Scientist: How does a small protein grip a surface made largely of loops, where acidic side chains surround an exposed phenylalanine and an isoleucine? That is the problem posed by this site on immunity protein 8 of a polymorphic toxin system.

The target sequence is: MKVYKGDRTIDGVVVTVNDEPLPQRLDVKALSDDGFEWSFEGPASAQLSLAILVDHLGDEEKALRLYEPFMEEVVANFSNEWVLTSDDIDEAIDALSEGTS

The starting minibinder, 87 residues long, is: MEEISPEEFREFLADVFRRRFGDVEVTEEDIERFFERYGFGSPVLLVLDGDRVTIYSFEEGSPEYKWRANISLDSLSLILMRLIRER

This is the structural model for those sequences.
């Protein structure tokens, strides 16, 4: 099980998976020039959404299909601090499939 | 829930900045920089609901928004403060 955490402070944002930095995965798709953000729809939040899904799913093609709705329903609603577990992500993905599958 | 002007938005943010950061001034240019940095083009529609703002960003000439945000003024102030410190 993995735990993803984000923290927004005056110095910027920090995003980790099991206490290690979460890679942005610009190699999969370069969505943002300005790193990660959240709490709103946009390129930086899309990049975070993709990075989380690629890491969780291990499937780049599936992550590319899901990151926009995942951003809209999950990442865009984050507060300054947030925590997602692998189980939380699975539940979110399941909810998206019920609305879009 | 109330549509607000850009000047009203800046005034609400100024109150948050005073309480949280003291005598830090937020300008229209700081707000425009946030919009540009994070993909919000002009024009925008701003709707205040309590301590949260909804921002709809439009492409010029389009009746449909491109991006939407729903964010607390407190969270937005942290993003803006980071940008202000970059000045």
């Amino acid at each position: 099980m993995k735990v993803y955490k984000g923290d927004r402070t005056i110095d910027g944002v920090v995003v980790t998976v099991n206490d290690e930095p979460l890679p942005q995965r610009l190699d999969v798709k370069a969505l943002s020039d300005d790193g990660f953000e959240w709490s709103f729809e946009g390129p930086a939040s899309a990049q975070l959404s993709l990075a989380i899904l690629v890491d969780h799913l291990g499937d780049e093609e599936k992550a590319l299909r899901l990151y926009e709705p995942f951003m809209e329903e999950v990442v865009a609603n984050f507060s300054n601090e947030w925590v997602l577990t692998s189980d939380d992500i699975d539940e979110a993905i399941d909810a998206l499939s019920e609305g879009t599958s | 829930m109330e549509e607000i002007s850009p000047e009203e938005f800046r005034e609400f943010l100024a109150d948050v900045f005073r309480r949280r950061f003291g005598d830090v001034e937020v300008t229209e240019e700081d707000i425009e920089r946030f919009f540009e940095r994070y993909g919000f083009g002009s024009p925008v529609l701003l709707v205040l609901d309590g301590d949260r703002v909804t921002i709809y960003s439009f492409e010029e000439g389009s009746p449909e928004y491109k991006w939407r945000a729903n964010i607390s003024l407190d969270s937005l102030s942290l993003i803006l403060m980071r940008l202000i410190r970059e000045r």

Colleague: The structures are models, so every effect on binding is a prediction, with nothing measured. Each mutant is compared with the working design, the best one so far.

Scientist: Take the swaps R37H, Y38F and L78M. In the binder's second helix, Arg37 forms a salt bridge with target Asp34, and Tyr38 rests against target Glu37, Phe40 and Ala44. Leu78, in its third helix, meets target Arg8.

Colleague: This mutant is predicted to bind more weakly, and its placement is too uncertain to read contacts from. Histidine is shorter than arginine and mostly neutral, so a lost salt bridge may contribute.

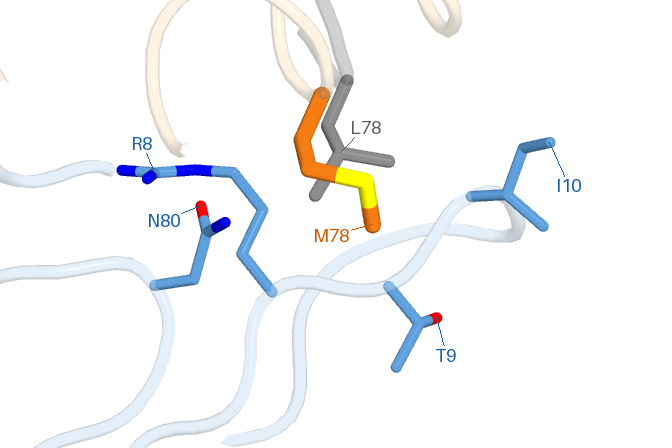
L78M beside target Arg8, Thr9, Ile10 and Asn80, with the old side chain gray, the new one orange and target residues blue. These views use one predicted model apiece and draw its polar contacts as dashes; the description keeps to bonds found in a majority of the models.

Scientist: What about Y38M, W67H and R68N? On the binder's third strand, Trp67 lies against target Glu41, Gly42 and Pro43, while Arg68 holds Glu41 by a salt bridge and a backbone-to-backbone hydrogen bond.

Colleague: Predicted binding is essentially unchanged, so the working design stays. Binder Met38 keeps only target Phe40, and binder His67 just grazes target Glu41. Binder Asn68 retains the backbone bond, which suggests that this bond matters more than the salt bridge.

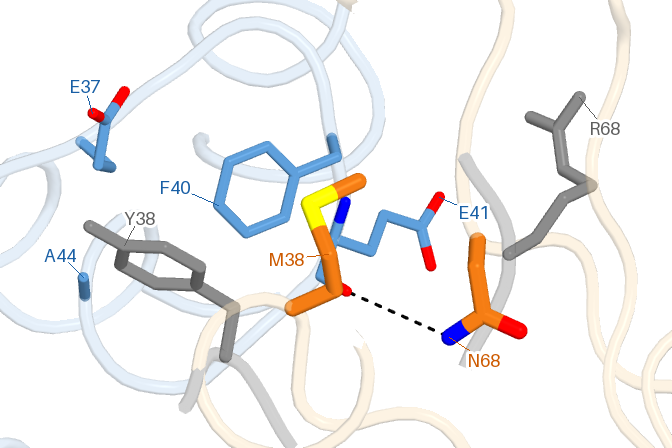
Y38M and R68N with target Glu37, Phe40, Glu41 and Ala44.

Scientist: Suppose R68N comes with Y38F and I71M. Binder Ile71, on the same strand, sits against target Ser39.

Colleague: That is inferior by the score, with no dependable pose. Since R68N was tolerated in other company, suspicion falls on removing the tyrosine hydroxyl or replacing a branched isoleucine with flexible methionine.

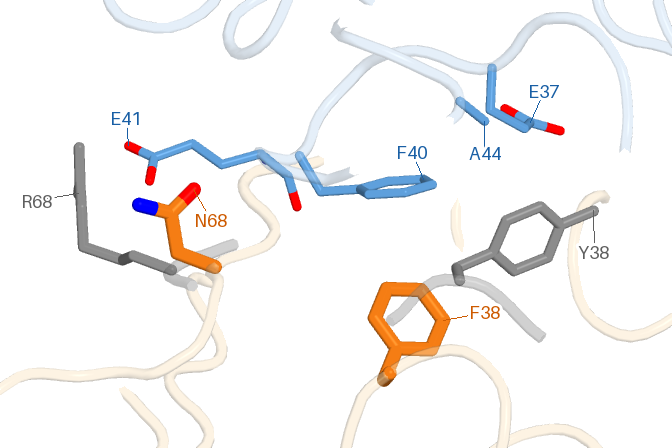
Y38F and R68N, overlaid on the earlier design's pose, near target Glu37, Phe40, Glu41 and Ala44.

Scientist: And D74S, S75K and L78D, all in the binder's third helix? Asp74 brushes target Asn80, Ser75 hydrogen-bonds to it, and Leu78 leans on target Arg8.

Colleague: The mutant is predicted to bind far more weakly, and the model cannot place it reliably. Aspartate near arginine sounds attractive, but it removes a nonpolar surface, and lysine may be too long for the serine's role.

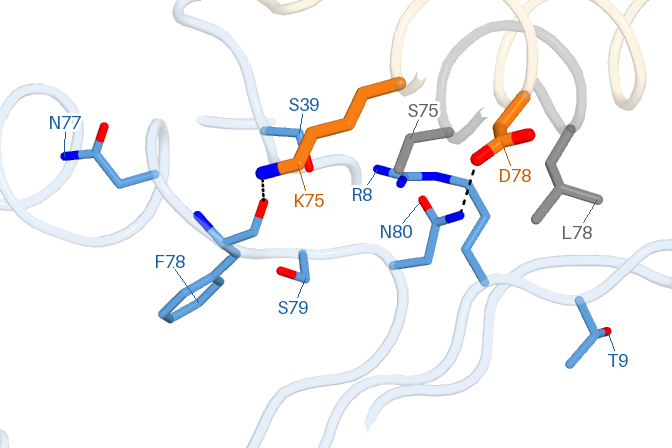
S75K and L78D near target Arg8, Thr9, Ser39, Ser79 and Asn80.

Scientist: How does Y38M fare with A69T? Binder Ala69, on the third strand, touches target Phe40.

Colleague: It is predicted to bind more weakly. Binder Met38 and Thr69 both touch target Phe40, and binder Thr69 and Arg82 gain hydrogen bonds to the target backbone at Glu41 and Phe36, respectively. But binder Arg68 loses its backbone bond, and binder Trp67 leaves target Pro43. The bulkier threonine may disturb the strand pairing.

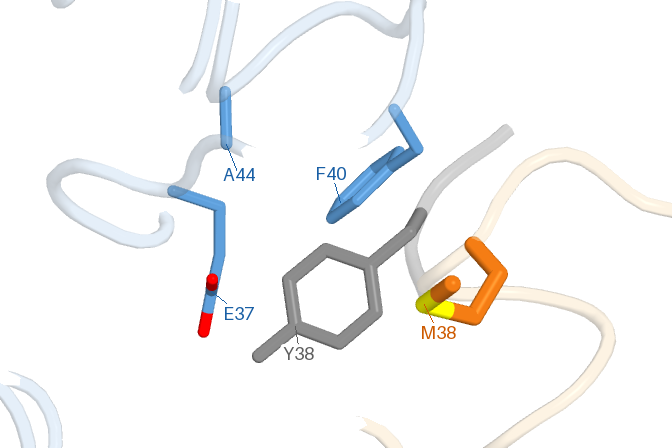
Y38M with target Glu37, Phe40 and Ala44.

Scientist: Consider R37E, F40L and L78F. The binder's own Phe40, in a loop, lies against the target's Phe40, while its Arg37 and Leu78 meet target Asp34 and Arg8.

Colleague: By the score it is inferior, and no trustworthy pose emerges. A glutamate facing target Asp34 could turn attraction into repulsion, though either hydrophobic swap might also hurt.

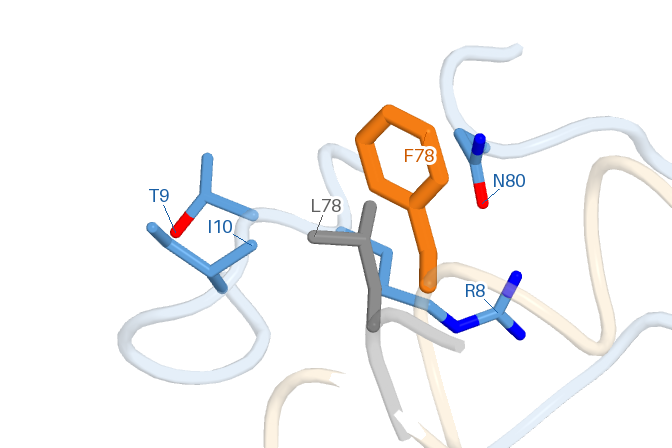
L78F near target Arg8, Thr9, Ile10 and Asn80.

Scientist: What happens with P6L, E59D and W67Q? Binder Pro6, in the first helix, and Glu59, in the second strand, have no lasting target contact. Trp67 covers target Glu41 through Pro43.

Colleague: This one is predicted to bind more tightly and becomes the working design, with all three swaps. Binder Gln67 only skims target Glu41, and the other two stay clear of the target. The contacts don't explain the gain, but the large ring appears dispensable.

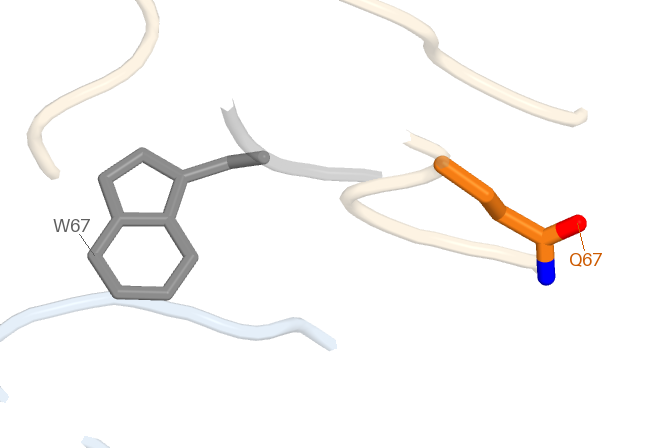
W67Q, with the old binder overlaid on the new pose and no target residue close enough to draw.

Scientist: From there, take F21V, Y38P and R68A. Binder Phe21, in the first helix, touches target Ile10. Tyr38 still meets target Glu37, Phe40 and Ala44, and Arg68 pairs with the backbone of target Glu41.

Colleague: Much weaker binding is predicted, without a credible pose. Proline could distort the binder's second helix, and valine may fall short of target Ile10.

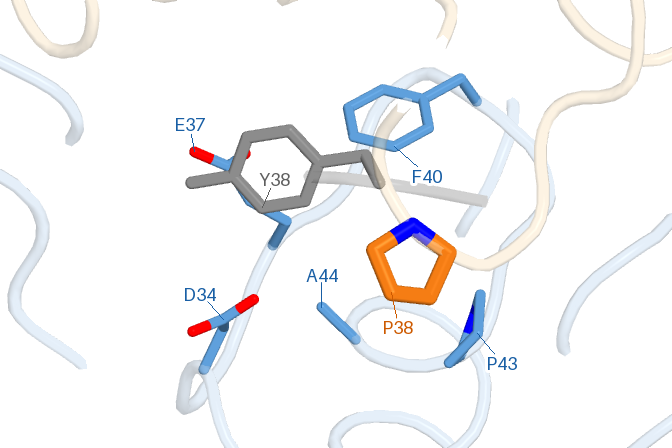
Y38P near target Asp34, Glu37, Phe40, Pro43 and Ala44.

Scientist: What of F12R, E28V and S75T? Binder Phe12 and Glu28, in the first and second helices, make no steady contact, while Ser75 hydrogen-bonds to target Asn80.

Colleague: The score is about level, and the swaps are not kept. Binder Thr75 rests against target Asn80 in place of the hydrogen bond, and binder Ile79 loses touch with target Glu37. A small side chain seems sufficient at position 75.

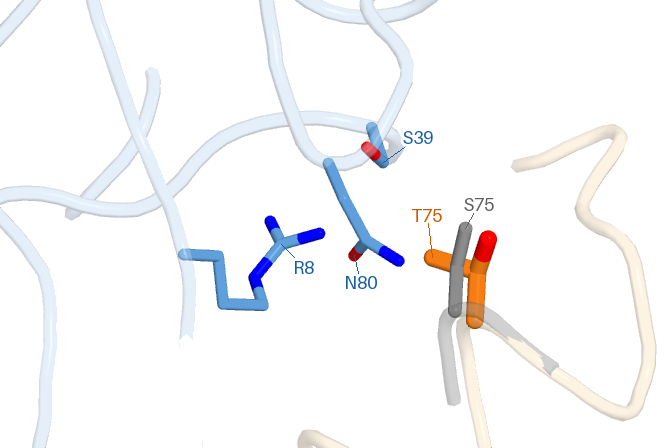
S75T with target Arg8, Ser39 and Asn80.

Scientist: Then R37A, Y38M and R68Q? These change the binder residues facing target Asp34, the patch around Phe40, and the Glu41 backbone.

Colleague: That mutant is far inferior by the score and has no well-defined placement. Y38M and another amide at position 68 were tolerated together earlier, so the lost Arg37 salt bridge is a reasonable suspect, though it isn't isolated.

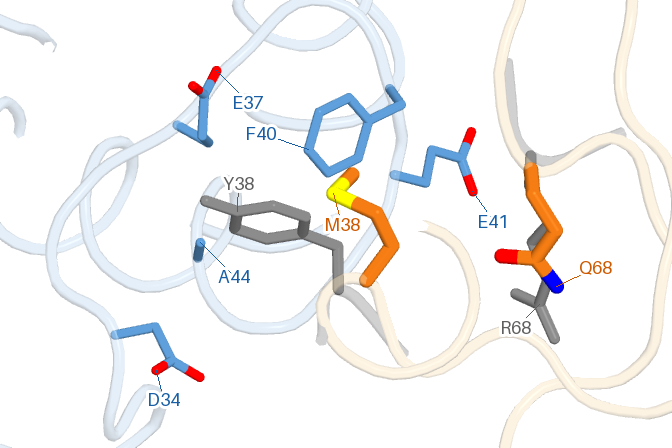
Y38M and R68Q, overlaid on the earlier design's pose, near target Asp34, Glu37, Phe40, Glu41 and Ala44.

Scientist: How about R37S, A69L and L78F? Binder Arg37 pairs with target Asp34, Ala69 touches target Phe40, and Leu78 now reaches target Arg8, Ile10 and Asn80.

Colleague: It is predicted to bind much more weakly, and the pose is unreliable. Serine cannot supply the charge, and the two larger side chains may crowd the interface.

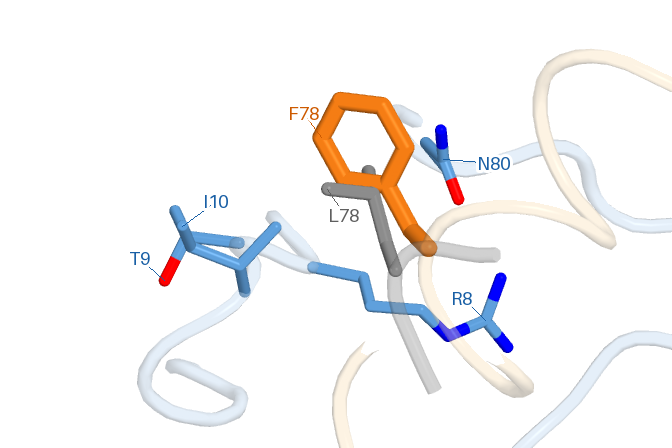
L78F beside target Arg8, Thr9, Ile10 and Asn80.

Scientist: And Q67N with R82T? Binder Gln67 grazes target Glu41, and Arg82, in the third helix, forms a salt bridge with target Glu37.

Colleague: Predicted binding hardly moves, so the working design stands. Binder Asn67 still grazes target Glu41, while binder Thr82 lightly touches target Thr9, Ile10 and Gly12. This salt bridge appears expendable, perhaps because target Arg8 nearby opposes a positive charge.

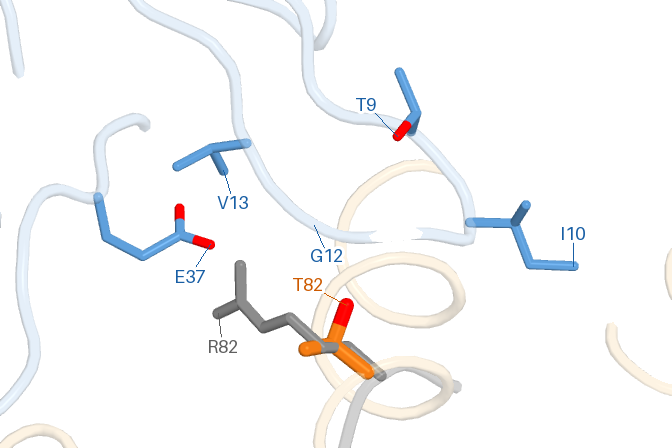
R82T with target Thr9, Ile10, Gly12, Val13 and Glu37.

Scientist: Next is F34R, F40L and R68F. Binder Phe34, in the second helix, brushes target Phe40, binder Phe40 presses against it, and binder Arg68 bonds to the backbone of target Glu41.

Colleague: By the score it is far inferior, with no clear docking position. Removing two aromatic neighbors of target Phe40 and introducing a charge may spoil its nonpolar pocket. The swap at 68 could contribute too.

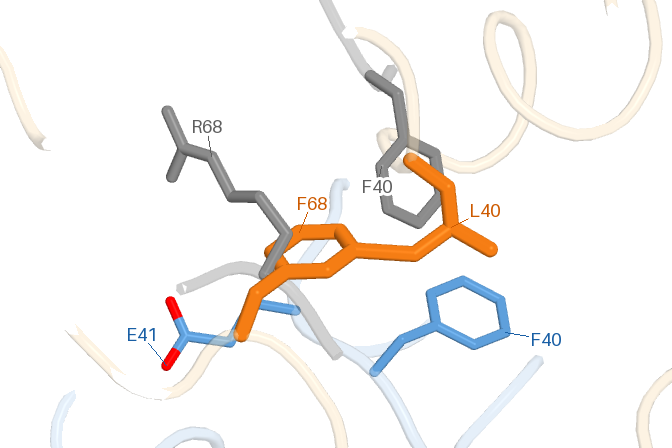
R68F and F40L near target Phe40 and Glu41.

Scientist: What do P43R, T54E and Q67W do? Binder Pro43 and Thr54, in the first and second strands, have no regular target contact, and Gln67 skims target Glu41.

Colleague: The mutant is predicted to bind more weakly. The restored Trp67 lands on target Phe40, while binder Phe40 loses that contact and binder Tyr38 loses target Glu37 and Ala44. Binder Tyr65 and Ser75 gain hydrogen bonds to target Glu41 and the Asn80 backbone, and binder Leu78 reaches target Thr9. The tryptophan may displace better packing, although it doesn't come alone.

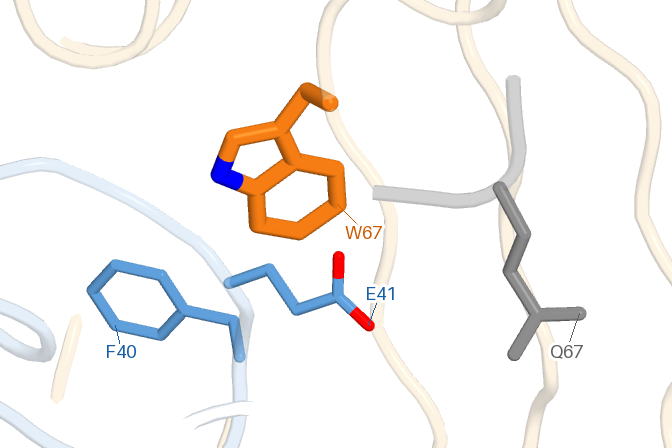
Q67W with target Phe40 and Glu41, the old binder overlaid on the new pose.

Scientist: Take N70D, I71T and L78Y. On the binder's third strand, Asn70 grazes target Ser39 and Ile71 sits against it. Leu78 meets target Arg8, Ile10 and Asn80.

Colleague: Far weaker binding is expected, and the model settles on no convincing pose. Aspartate adds negative charge near an acidic surface, threonine removes nonpolar bulk, and tyrosine may be too large. Any of these could be responsible.

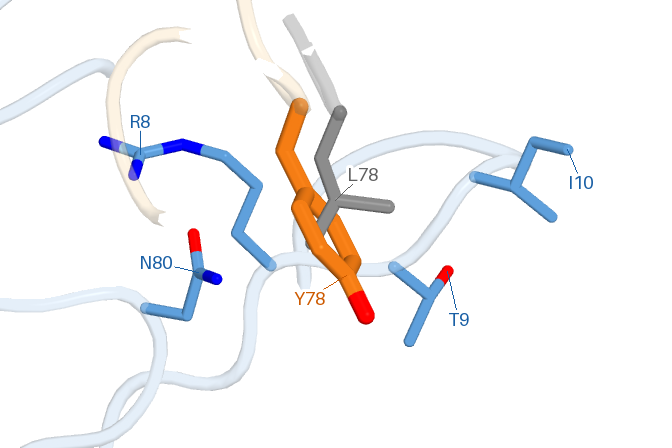
L78Y near target Arg8, Thr9, Ile10 and Asn80.

Scientist: What about A69R, I79L and R85Q? Binder Ala69 touches target Phe40. In the third helix, Ile79 contacts target Arg8, Glu37 and Phe40, while Arg85 rests on target Ile10, hydrogen-bonds to its backbone and forms a salt bridge with Asp11.

Colleague: It is far inferior by the score, with an uncertain pose. Arginine may not fit at 69, in keeping with the threonine and leucine mutants, and glutamine at 85 gives up the charge pairing.

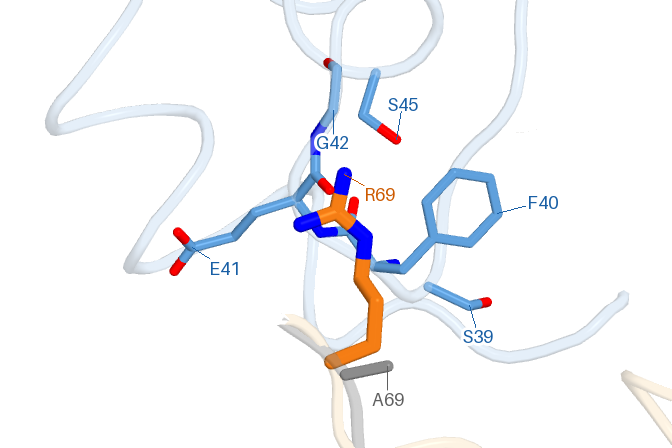
A69R, overlaid on the earlier design's pose, near target Ser39, Phe40, Glu41, Gly42 and Ser45.

Scientist: And F9L, F12R and M81F? Binder Phe9 and Phe12, in the first helix, make no steady target contact. Met81, in the third, lies against target Ile10.

Colleague: This is predicted to bind more tightly, and all three swaps enter the working design. Binder Phe81 keeps the contact with target Ile10, and binder Phe34 now packs against target Phe40. Leu9 and Arg12 stay off the interface. A rigid ring may cover the isoleucine better, but the credit belongs to the set.

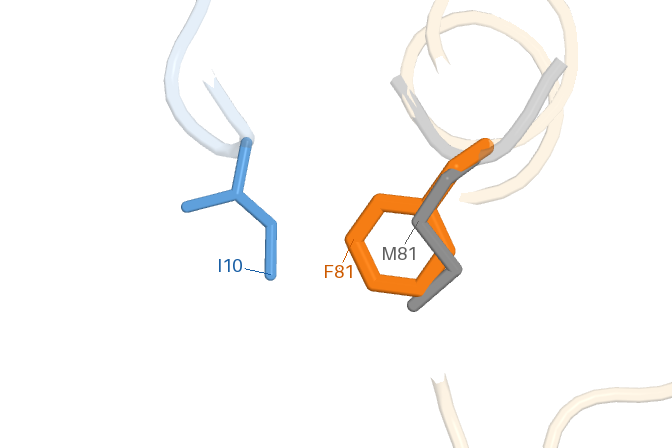
M81F with target Ile10.

Scientist: How do F17I, T27R and P63G fare? They lie in the binder's first helix, a loop and the third strand, and none of the old residues steadily touches the target.

Colleague: The mutant is superior by the score and takes over as the working design. The new residues make no lasting contacts either, and a salt bridge from binder Lys66 to target Glu41 disappears. The contacts leave this gain unexplained.

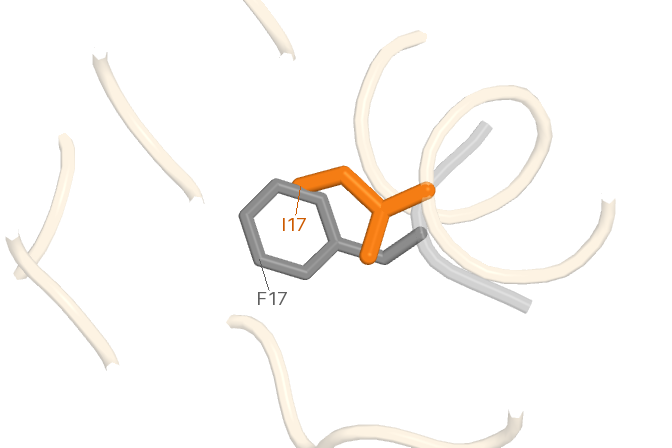
F17I, with no target residue close enough to draw.

Scientist: And P43R with D59E, which restores the starting glutamate? Neither binder strand position has a steady target contact.

Colleague: Tighter binding is predicted, so both are kept. Neither new residue engages the target, so any effect is probably indirect, perhaps through the binder's fold or overall charge. The result also suggests that P43R was not the problem when it came with T54E and Q67W.

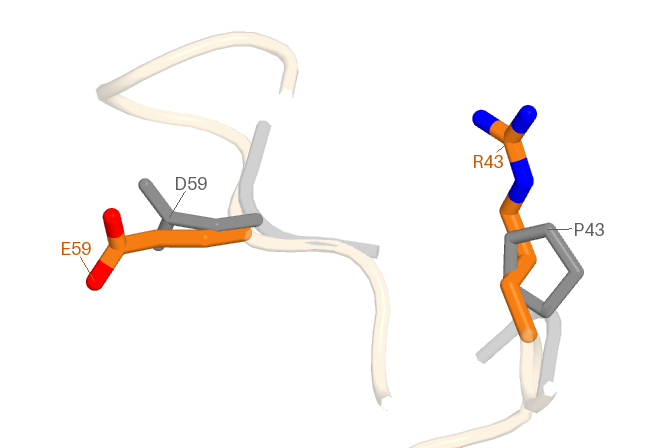
P43R and D59E, with no target residue close enough to draw.

Scientist: Which design comes out best overall?

Colleague: That one. It is predicted to bind far more tightly than the start, with a confidently modeled interface. It carries P6L, F9L, F12R, F17I, T27R, P43R, P63G, W67Q and M81F, most of them away from the contact surface.

Its sequence is: MEEISLEELRERLADVIRRRFGDVEVREEDIERFFERYGFGSRVLLVLDGDRVTIYSFEEGSGEYKQRANISLDSLSLILFRLIRER

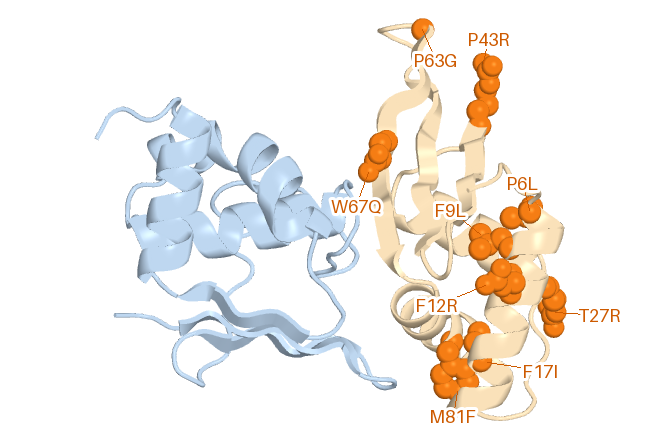
The whole final complex, with the target pale blue, the binder pale orange and side chains that differ from the start as orange spheres.

Scientist: So what does this target want from a binder?

Colleague: The predictions favor two hydrophobic patches with polar contacts around them. Target Phe40 is surrounded by binder Phe34, Tyr38 and Phe40, with a small alanine at 69. Target Ile10 is covered by binder Phe21, Leu78 and Phe81. Aliphatic binder Ile71 and Ile79 meet target Ser39 and the Arg8–Glu37 pair, respectively.

Around these, the models favor binder arginines at 37 and 85, facing target Asp34 and Asp11, a backbone hydrogen bond from binder position 68 to target Glu41, and small polar residues at 74 and 75 beside target Asn80. Binder position 67 does well with a modest polar side chain, and the Arg82 salt bridge looks optional.

The predictions argue against enlarging binder Ala69, replacing Arg37 or Leu78, putting proline at 38, or stripping aromatic rings from around target Phe40. Those swaps always came with others, so each warning is an inference from combinations.